# Designing a minibinder against a Halobacteriales thioredoxin domain protein

The binder covered a surface formed by the target's Trp-Cys-Gly-Pro-Cys motif, the hallmark of thioredoxins, together with a neighboring helix and loop. The target was a thioredoxin domain protein from Halobacteriales, and the minibinder, 91 residues long, faced it with two helices.

Target sequence: MTVTLKDFYADWCGPCKTQDPILEELEADWGDVSFEKINVDEEQDVANEYQVRSLPTLIVENDDGIVERFVGVTQREDLEDALQQASA

Starting binder sequence: GKEEKAEKLLEKLEKEMEKAAKWHINLFKEQGEVSEEEIEENFDNMYEFMSDIMSEAAEILLEDEDGEEEYLEFSKEAMEIMEEFFEEILQ

In silico complex, binder last:
Amino acid sequence: MTVTLKDFYADWCGPCKTQDPILEELEADWGDVSFEKINVDEEQDVANEYQVRSLPTLIVENDDGIVERFVGVTQREDLEDALQQASA
Amino acid sequence: GKEEKAEKLLEKLEKEMEKAAKWHINLFKEQGEVSEEEIEENFDNMYEFMSDIMSEAAEILLEDEDGEEEYLEFSKEAMEIMEEFFEEILQ
């Protein structure tokens, strides 16, 4: 099962910077998960495909599809719950 | 110097607000109706970015006794940039 966390952000998104250290710490502990950063100004088609309308938006997905979507700065505990669910 | 660094910050603000406006315009075209709450969240995001730019400008301009007038002018220009692009988004 391939698990991916997509972080949709933009440079003009102030709160997106708050999310970064949370994801860096999470990535250190979840080495089997693919962490992807998607700049919506550069990859608008991907943002549209995932129906991202506000930032930050975090999407946890696996081979079966989207497991969970988070809008706004999201704390480690909620992200870990989604990652555990996606890995199961 | 200080003037060159402050001008680069205004250029950065304008560039990023232009990107934000383009993103929103395409969002409205491609995803249809976007809620008022989602628009407000994105405007709050843009204001926080502007606030970060203002903090950097203050560090540069307010270190000197003479810098307060330059900072006030910077602030006026930054707010004009924000108003311009918010209007573009809301048209």
């Amino acid at each position: 099962m391939t698990v991916t966390l997509k972080d949709f952000y933009a440079d003009w998104c102030g709160p997106c910077k708050t999310q970064d250290p949370i994801l860096e710490e999470l990535e250190a502990d979840w080495g089997d998960v693919s962490f992807e950063k998607i700049n919506v100004d550069e990859e608008q088609d991907v943002a549209n495909e995932y129906q991202v309308r506000s930032l930050p938006t975090l999407i946890v997905e696996n081979d079966d599809g989207i497991v969970e979507r988070f809008v706004g700065v999201t704390q480690r505990e909620d992200l870990e719950d989604a990652l555990q669910q996606a890995s199961a | 110097g200080k003037e060159e660094k402050a001008e680069k910050l205004l250029e950065k603000l304008e560039k990023e607000m232009e990107k934000a406006a383009k993103w929103h315009i395409n969002l409205f075209k491609e995803q249809g109706e976007v809620s008022e709450e989602e628009i407000e969240e994105n405007f709050d995001n843009m204001y926080e970015f502007m606030s970060d730019i203002m903090s950097e400008a203050a560090e540069i301009l307010l270190e000197d006794e003479d810098g307060e007038e330059e900072y006030l002018e910077f602030s006026k220009e930054a707010m004009e940039i924000m108003e311009e692009f918010f209007e573009e988004i809301l048209q």

All structures and outcomes described here came from computation, and no affinity was measured. Each trial altered the baseline, meaning the best design so far, and was compared with it.

Trial 1. Predicted binding deteriorated sharply after E30T and E38Y. In the binder's first helix, Glu30 had rested against target Asn48, whereas threonine found no lasting partner. In the second helix, Glu38 had formed a salt bridge with target Arg53, which the uncharged tyrosine only grazed. Contacts with target Gln44 also disappeared. Losing the charge pair was a plausible cause, although this trial could not separate the substitutions. Neither was kept.

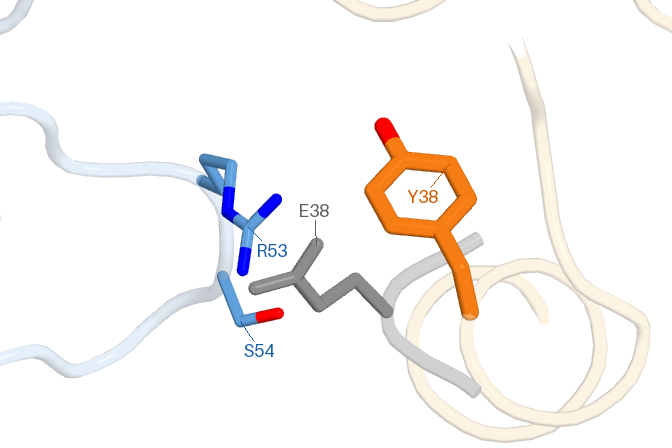
E38Y beside target Arg53 and Ser54, with the old side chain in gray, the new one in orange and target residues in blue. The close-ups each come from a single predicted structure, whose polar contacts are dashed; a bond that most other predictions lack is treated as absent in the text.

Trial 2. V34E and E48P were expected to lower affinity greatly. Binder position 34, in the connecting loop, skimmed target Arg53 as either residue. Binder Glu48 had lain against target Gly14 and Pro15, but proline reached only Gly14. New backbone hydrogen bonds to Arg53 came with the loss of packing by binder Trp23, His24 and Gln31. Proline lacks the amide hydrogen that a helix needs and may have distorted the second helix, though it was not tested alone. The baseline stood.

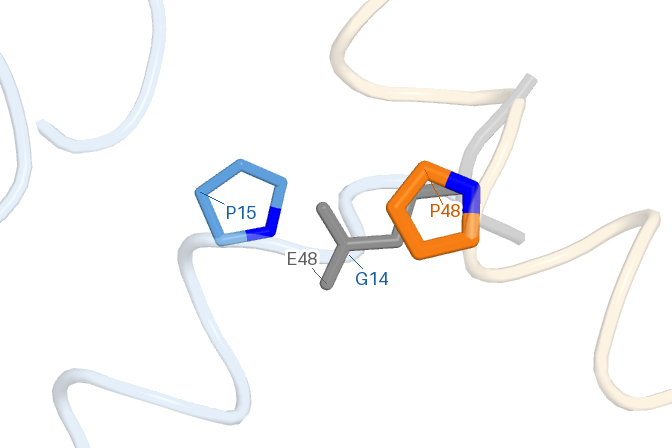
E48P with target Gly14 and Pro15.

Trial 3. In silico, Q31S and F49Y lowered affinity. Binder Gln31, late in the first helix, had hydrogen-bonded to target Asn48, Arg53 and the backbone of Val52, while also touching Gln51. Serine was too short to span this network and merely brushed Arg53. At binder position 49, tyrosine preserved phenylalanine's packing against target Asp11 and Trp12. The contacts therefore pointed toward Q31S without proving it responsible, and both substitutions were dropped.

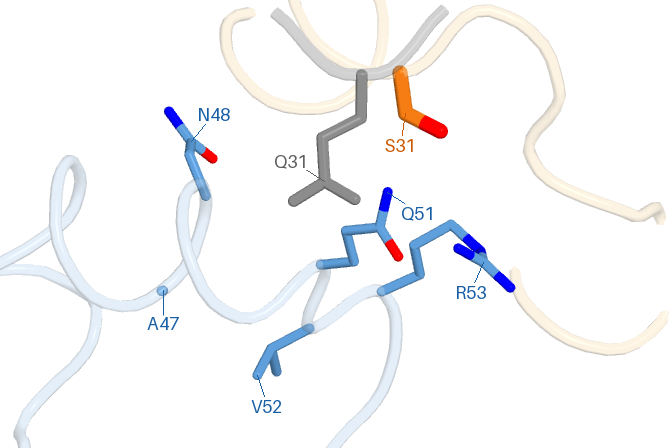
Q31S with target Asn48, Gln51, Val52 and Arg53.

Trial 4. Modelled binding fell steeply after E16Y. Binder Glu16, in the first helix, had sat near target Asp11 and Asp41, an apparently unfavorable gathering of negative charges. Tyrosine removed the repulsion and leaned on Asp11, but binder Lys19 lost contact with target Asp41, and binder Trp23 with target Gln44. The bulky ring may have displaced the helix, costing more than the relief of charge gained. Glutamate stayed.

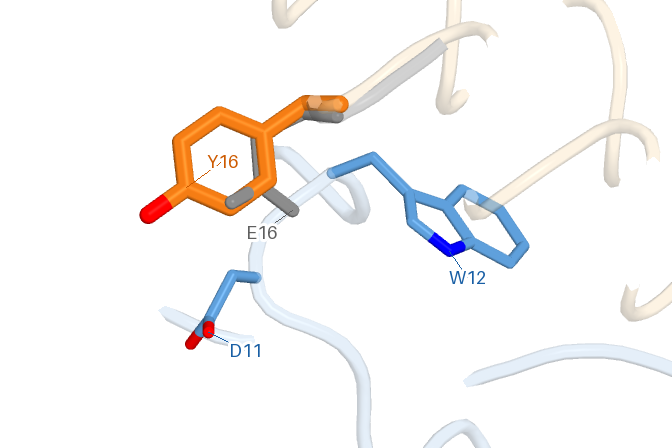
E16Y with target Asp11 and Trp12.

Trial 5. M17E and E48D were expected to weaken binding. Binder Met17 had lightly touched target Trp12, and glutamate made no consistent contact there. Aspartate at binder position 48, one carbon shorter than glutamate, scarcely reached target Gly14 and Pro15. Binder His24 also left Trp12, and binder Asn42 lost a hydrogen bond to the target's Arg53 backbone, although other bonds to Arg53 appeared. Both new residues suit a helix less well than the originals, which may have contributed. The pair was discarded.

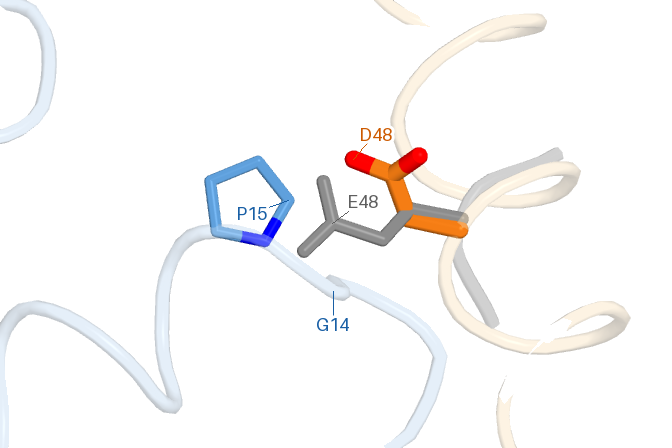
E48D with target Gly14 and Pro15.

Trial 6. In silico, M46A reduced affinity substantially. From the second helix, binder Met46 had packed against target Trp12, while alanine hardly reached the ring. Binder Gln31 also stopped packing against target Asn48. Methionine's long, flexible, nonpolar chain fits well against an aromatic face, so this single substitution suggested that covering Trp12 mattered a good deal. Methionine was retained.

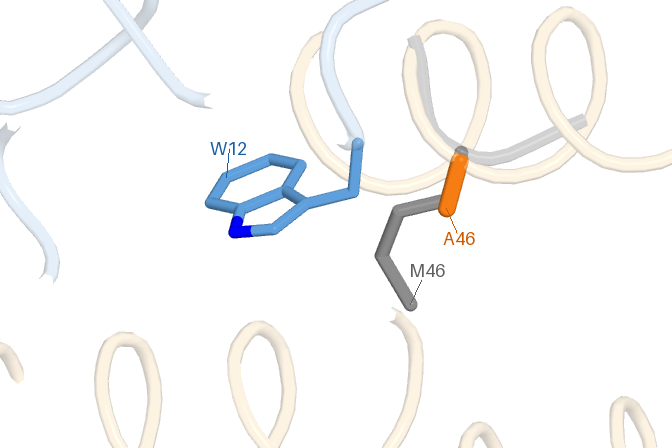
M46A with target Trp12.

Trial 7. Predicted binding remained comparable after W23Y and H24M. Binder Trp23 had touched target Trp12, Val40, Gln44 and Arg53. Tyrosine held on to the first two and added a hydrogen bond to the target's Val52 backbone. Methionine gave up the contact that binder His24 had made with Trp12, but binder Asn45 began packing there. These gains and losses may have balanced, with a smaller aromatic ring doing much of tryptophan's work. The baseline was unchanged.

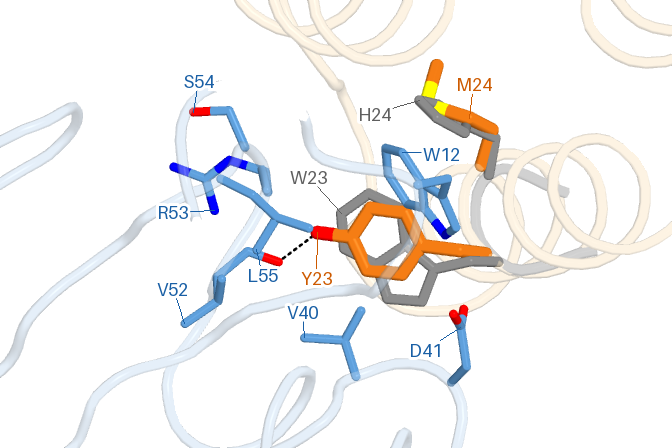
W23Y and H24M with target Trp12, Val40, Val52 and Arg53.

Trial 8. E16D and D52Q were expected to lower affinity. Aspartate at binder position 16 remained close to the like charge of target Asp11. In the second helix, binder Asp52 had formed a salt bridge with target Lys17, and glutamine exchanged it for packing and a hydrogen bond at the target's Gly14 backbone. Binder Gln31 also lost its packing on target Arg53, as did binder Phe49 on Asp11. The cost could not be assigned to one substitution, and neither was adopted.

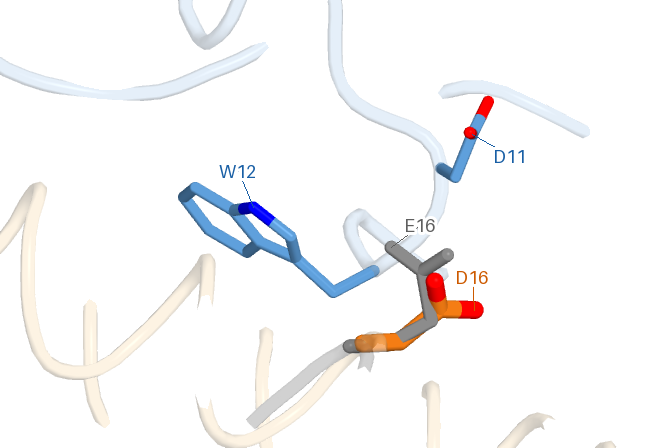
E16D with target Asp11 and Trp12.

Trial 9. In silico, E38Y alone caused a large drop in affinity. As in trial 1, the binder's salt bridge to target Arg53 vanished, and tyrosine only skimmed Arg53 and Ser54. Binder Trp23 and Asn26 came away from target Gln44, and binder Glu30 from target Asn48. E38Y was thus enough to produce a loss like the earlier one, probably because the carboxylate held Arg53 in a position that supported the surrounding interface. Glu38 remained in the binder.

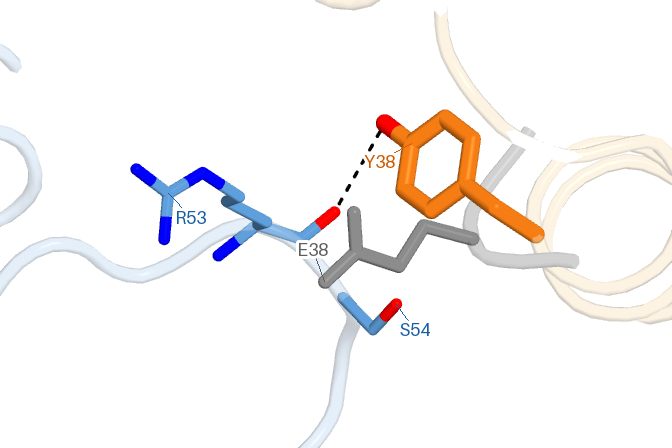
E38Y with target Arg53 and Ser54.

Trial 10. Computed binding deteriorated severely after A20F and N45F. Binder Ala20 had sat against target Trp12. Binder Asn45 had packed on target Cys13 and Pro15 and hydrogen-bonded to the backbones of Gly14 and Leu55. With both phenylalanines present, the complex could not be modelled reliably, so no new contacts could be read. Crowding at one or both of these close-fitting sites was a reasonable guess. The baseline was kept.

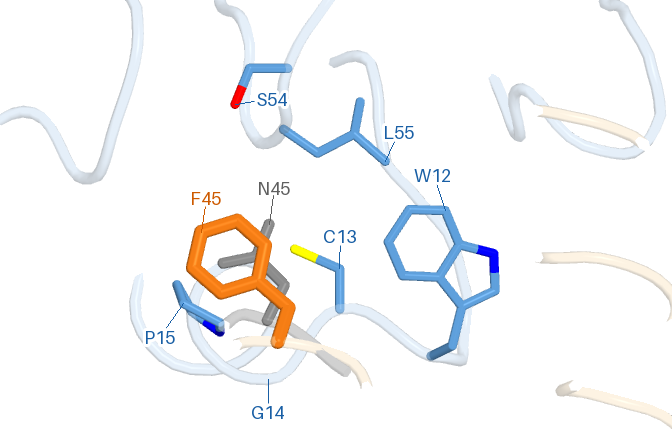
N45F with target Cys13, Gly14, Pro15 and Leu55.

Trial 11. E33P and E41I were expected to raise affinity. Binder position 33, in the loop, had no stable target contact before or after. Binder Glu41, in the second helix, had grazed target Ser54 and Val71, and isoleucine grazed Ser54 and Leu55. Such faint contacts did not explain the gain. Proline may have stiffened the loop, or isoleucine may have suited the partly nonpolar surface better than a charge. Both substitutions entered the new baseline.

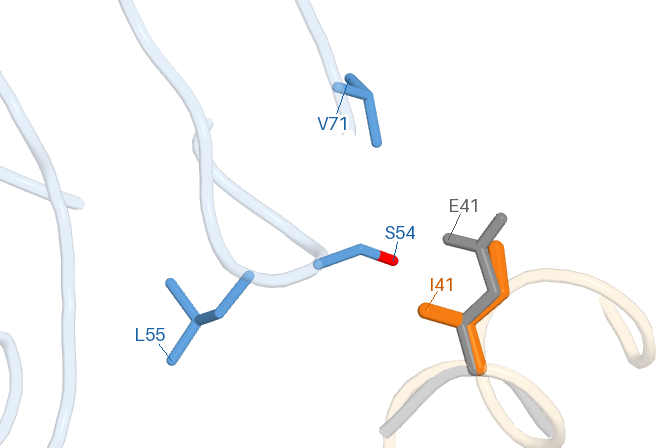
E41I with target Ser54, Leu55 and Val71.

Trial 12. In silico, F28Y and P33D lowered affinity markedly. Binder position 28 made no sustained target contact with either ring, and aspartate in the loop only brushed target Arg53. Nevertheless, binder Trp23 lost its hold on target Gln44, and binder Asn26 lost a hydrogen bond to target Asn48. The effect seemed indirect, perhaps arising from a looser loop or from a hydroxyl disturbing the binder's own packing. Phe28 and Pro33 were retained.

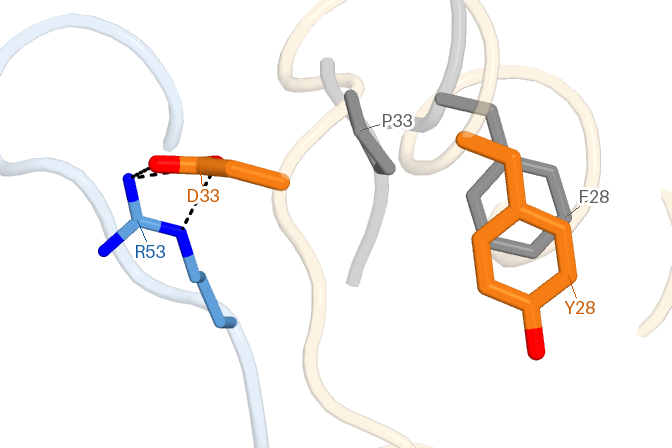
P33D and F28Y with target Arg53.

Trial 13. Predicted binding improved after N45A. Alanine preserved the binder's packing against target Cys13 and Pro15, along with the backbone-to-backbone hydrogen bond to Gly14, and surrendered only the bond to the target's Leu55 backbone. Alanine favors a helix more than asparagine does and has no polar side chain to bury, which may have outweighed that loss. A preference for a small residue here also agreed with trial 10. N45A joined E33P and E41I in the baseline.

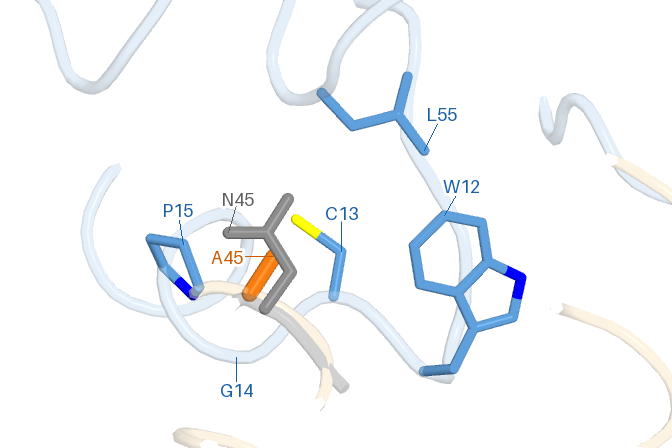
N45A with target Cys13, Gly14, Pro15 and Leu55.

Trial 14. E16D and M17L were expected to leave affinity essentially intact. Binder Glu16 had by now been touching target Trp12, and aspartate lost that contact while staying near Asp11. Leucine, like methionine, lightly touched Trp12, and binder Asn42 began packing against it. The salt bridge between binder Asp52 and target Lys17 disappeared without evident cost. This shifted suspicion in trial 8 toward D52Q, though the broken bridge alone seemed an insufficient explanation. The baseline did not change.

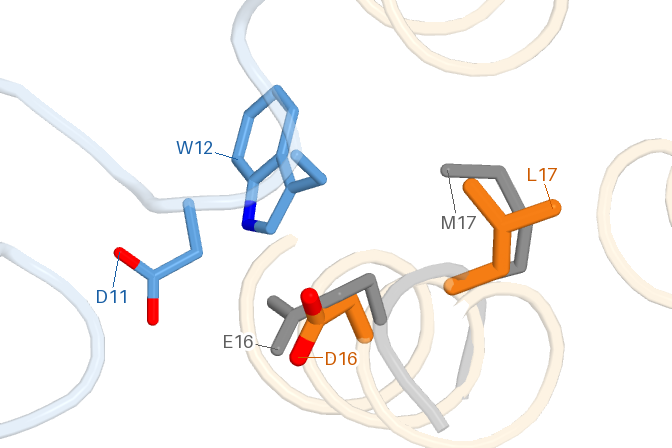
E16D and M17L with target Asp11 and Trp12.

Trial 15. In silico, L27H and E48K greatly reduced affinity. Binder Leu27, in the first helix, had packed against target Arg53, whereas histidine turned to Val52 and hydrogen-bonded to its backbone and to Asn48. Lysine at binder position 48 touched target Pro15 but no longer Gly14. Binder Trp23 and Asn26 also lost interactions with target Gln44. The new polar bonds apparently did not compensate for the lost packing, and both substitutions were set aside.

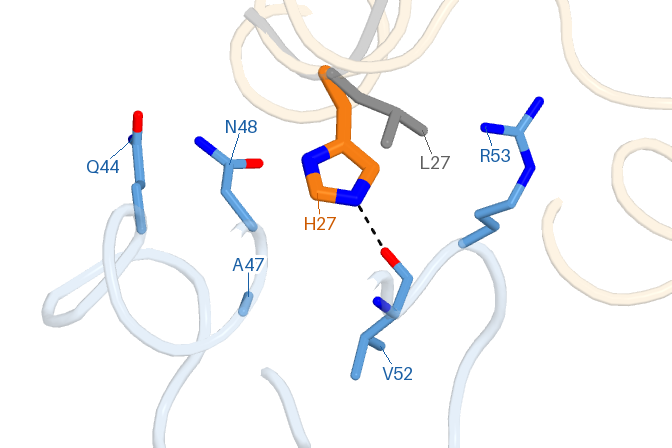
L27H with target Asn48, Val52 and Arg53.

Trial 16. Modelled binding stayed about the same after E48K alone. The binder's lysine again kept target Pro15 and released Gly14, and the salt bridge from binder Asp52 to target Lys17 was lost. Since reversing the charge was tolerated, position 48 seemed to need a long, helix-compatible side chain more than an acid, consistent with the proline and aspartate trials. The result also implicated L27H in trial 15, either alone or through the combination. Glutamate was kept.

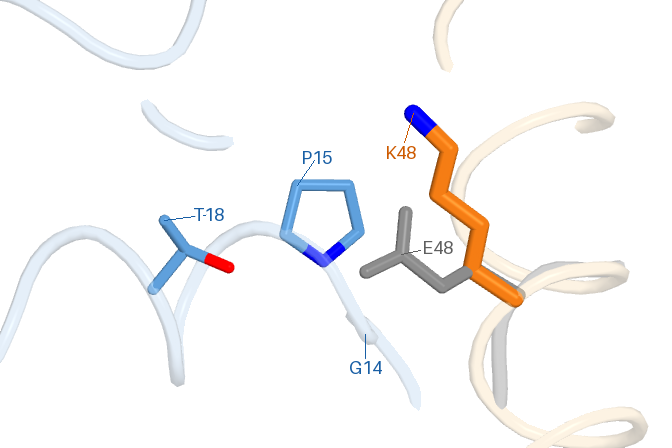
E48K with target Gly14, Pro15 and Thr18.

Trial 17. E30Y was expected to make little difference to affinity. Binder Glu30 had packed against target Asn48, and tyrosine retained only a glancing contact. This position apparently lay at the rim of the interface, with room for a ring and little dependence on the contact. That reading fitted E38Y being the main problem in trial 1. The substitution was not carried forward.

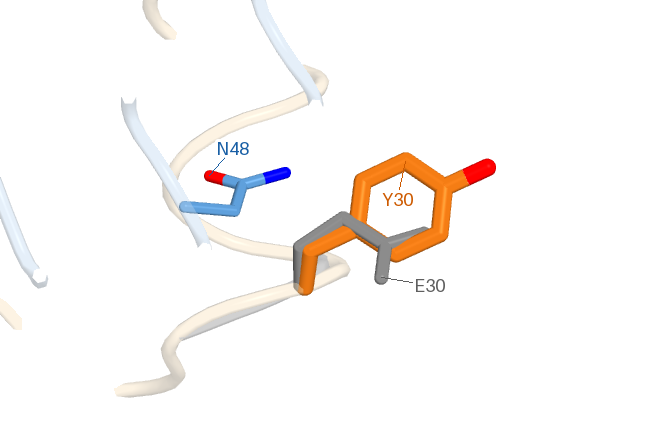
E30Y with target Asn48.

The best design overall was the baseline from trial 13, carrying E33P, E41I and N45A. It was predicted to bind far better than the starting design, and its interface was modelled with confidence.

Final binder sequence: GKEEKAEKLLEKLEKEMEKAAKWHINLFKEQGPVSEEEIEINFDAMYEFMSDIMSEAAEILLEDEDGEEEYLEFSKEAMEIMEEFFEEILQ

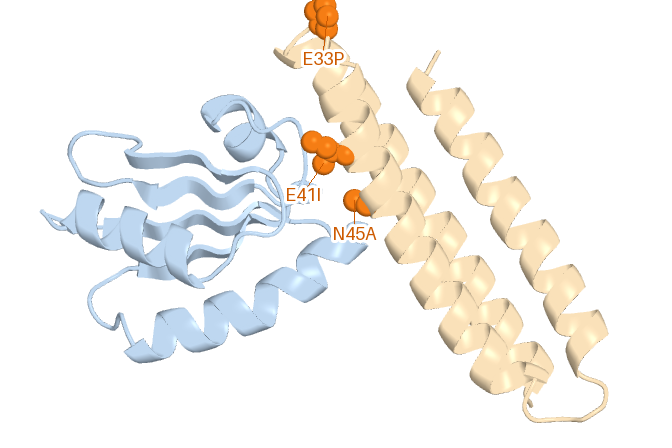
The whole final complex, with the target in pale blue, the binder in pale orange and side chains that differ from the start as orange spheres.

The predictions favored a binder that enclosed target Trp12 and secured target Arg53. Around Trp12, they favored a long nonpolar side chain at binder position 46, accompanied by Ala20, Phe49 and an aromatic residue at 23. Around Arg53, they favored a carboxylate at binder position 38, leucine for packing at 27 and glutamine for hydrogen bonding at 31. Against target Cys13, Gly14 and Pro15, a small alanine at binder position 45 was preferred, and Pro33 and Ile41 helped as a pair. Binder positions 30 and 48 allowed some variety, and the salt bridge to target Lys17 appeared dispensable. The predictions argued against tyrosine at binder positions 16 and 38 and against shortening Met46. With less certainty, because these came from paired substitutions, they also disfavored large rings at 20 and 45, histidine at 27, serine at 31 and proline within the second helix.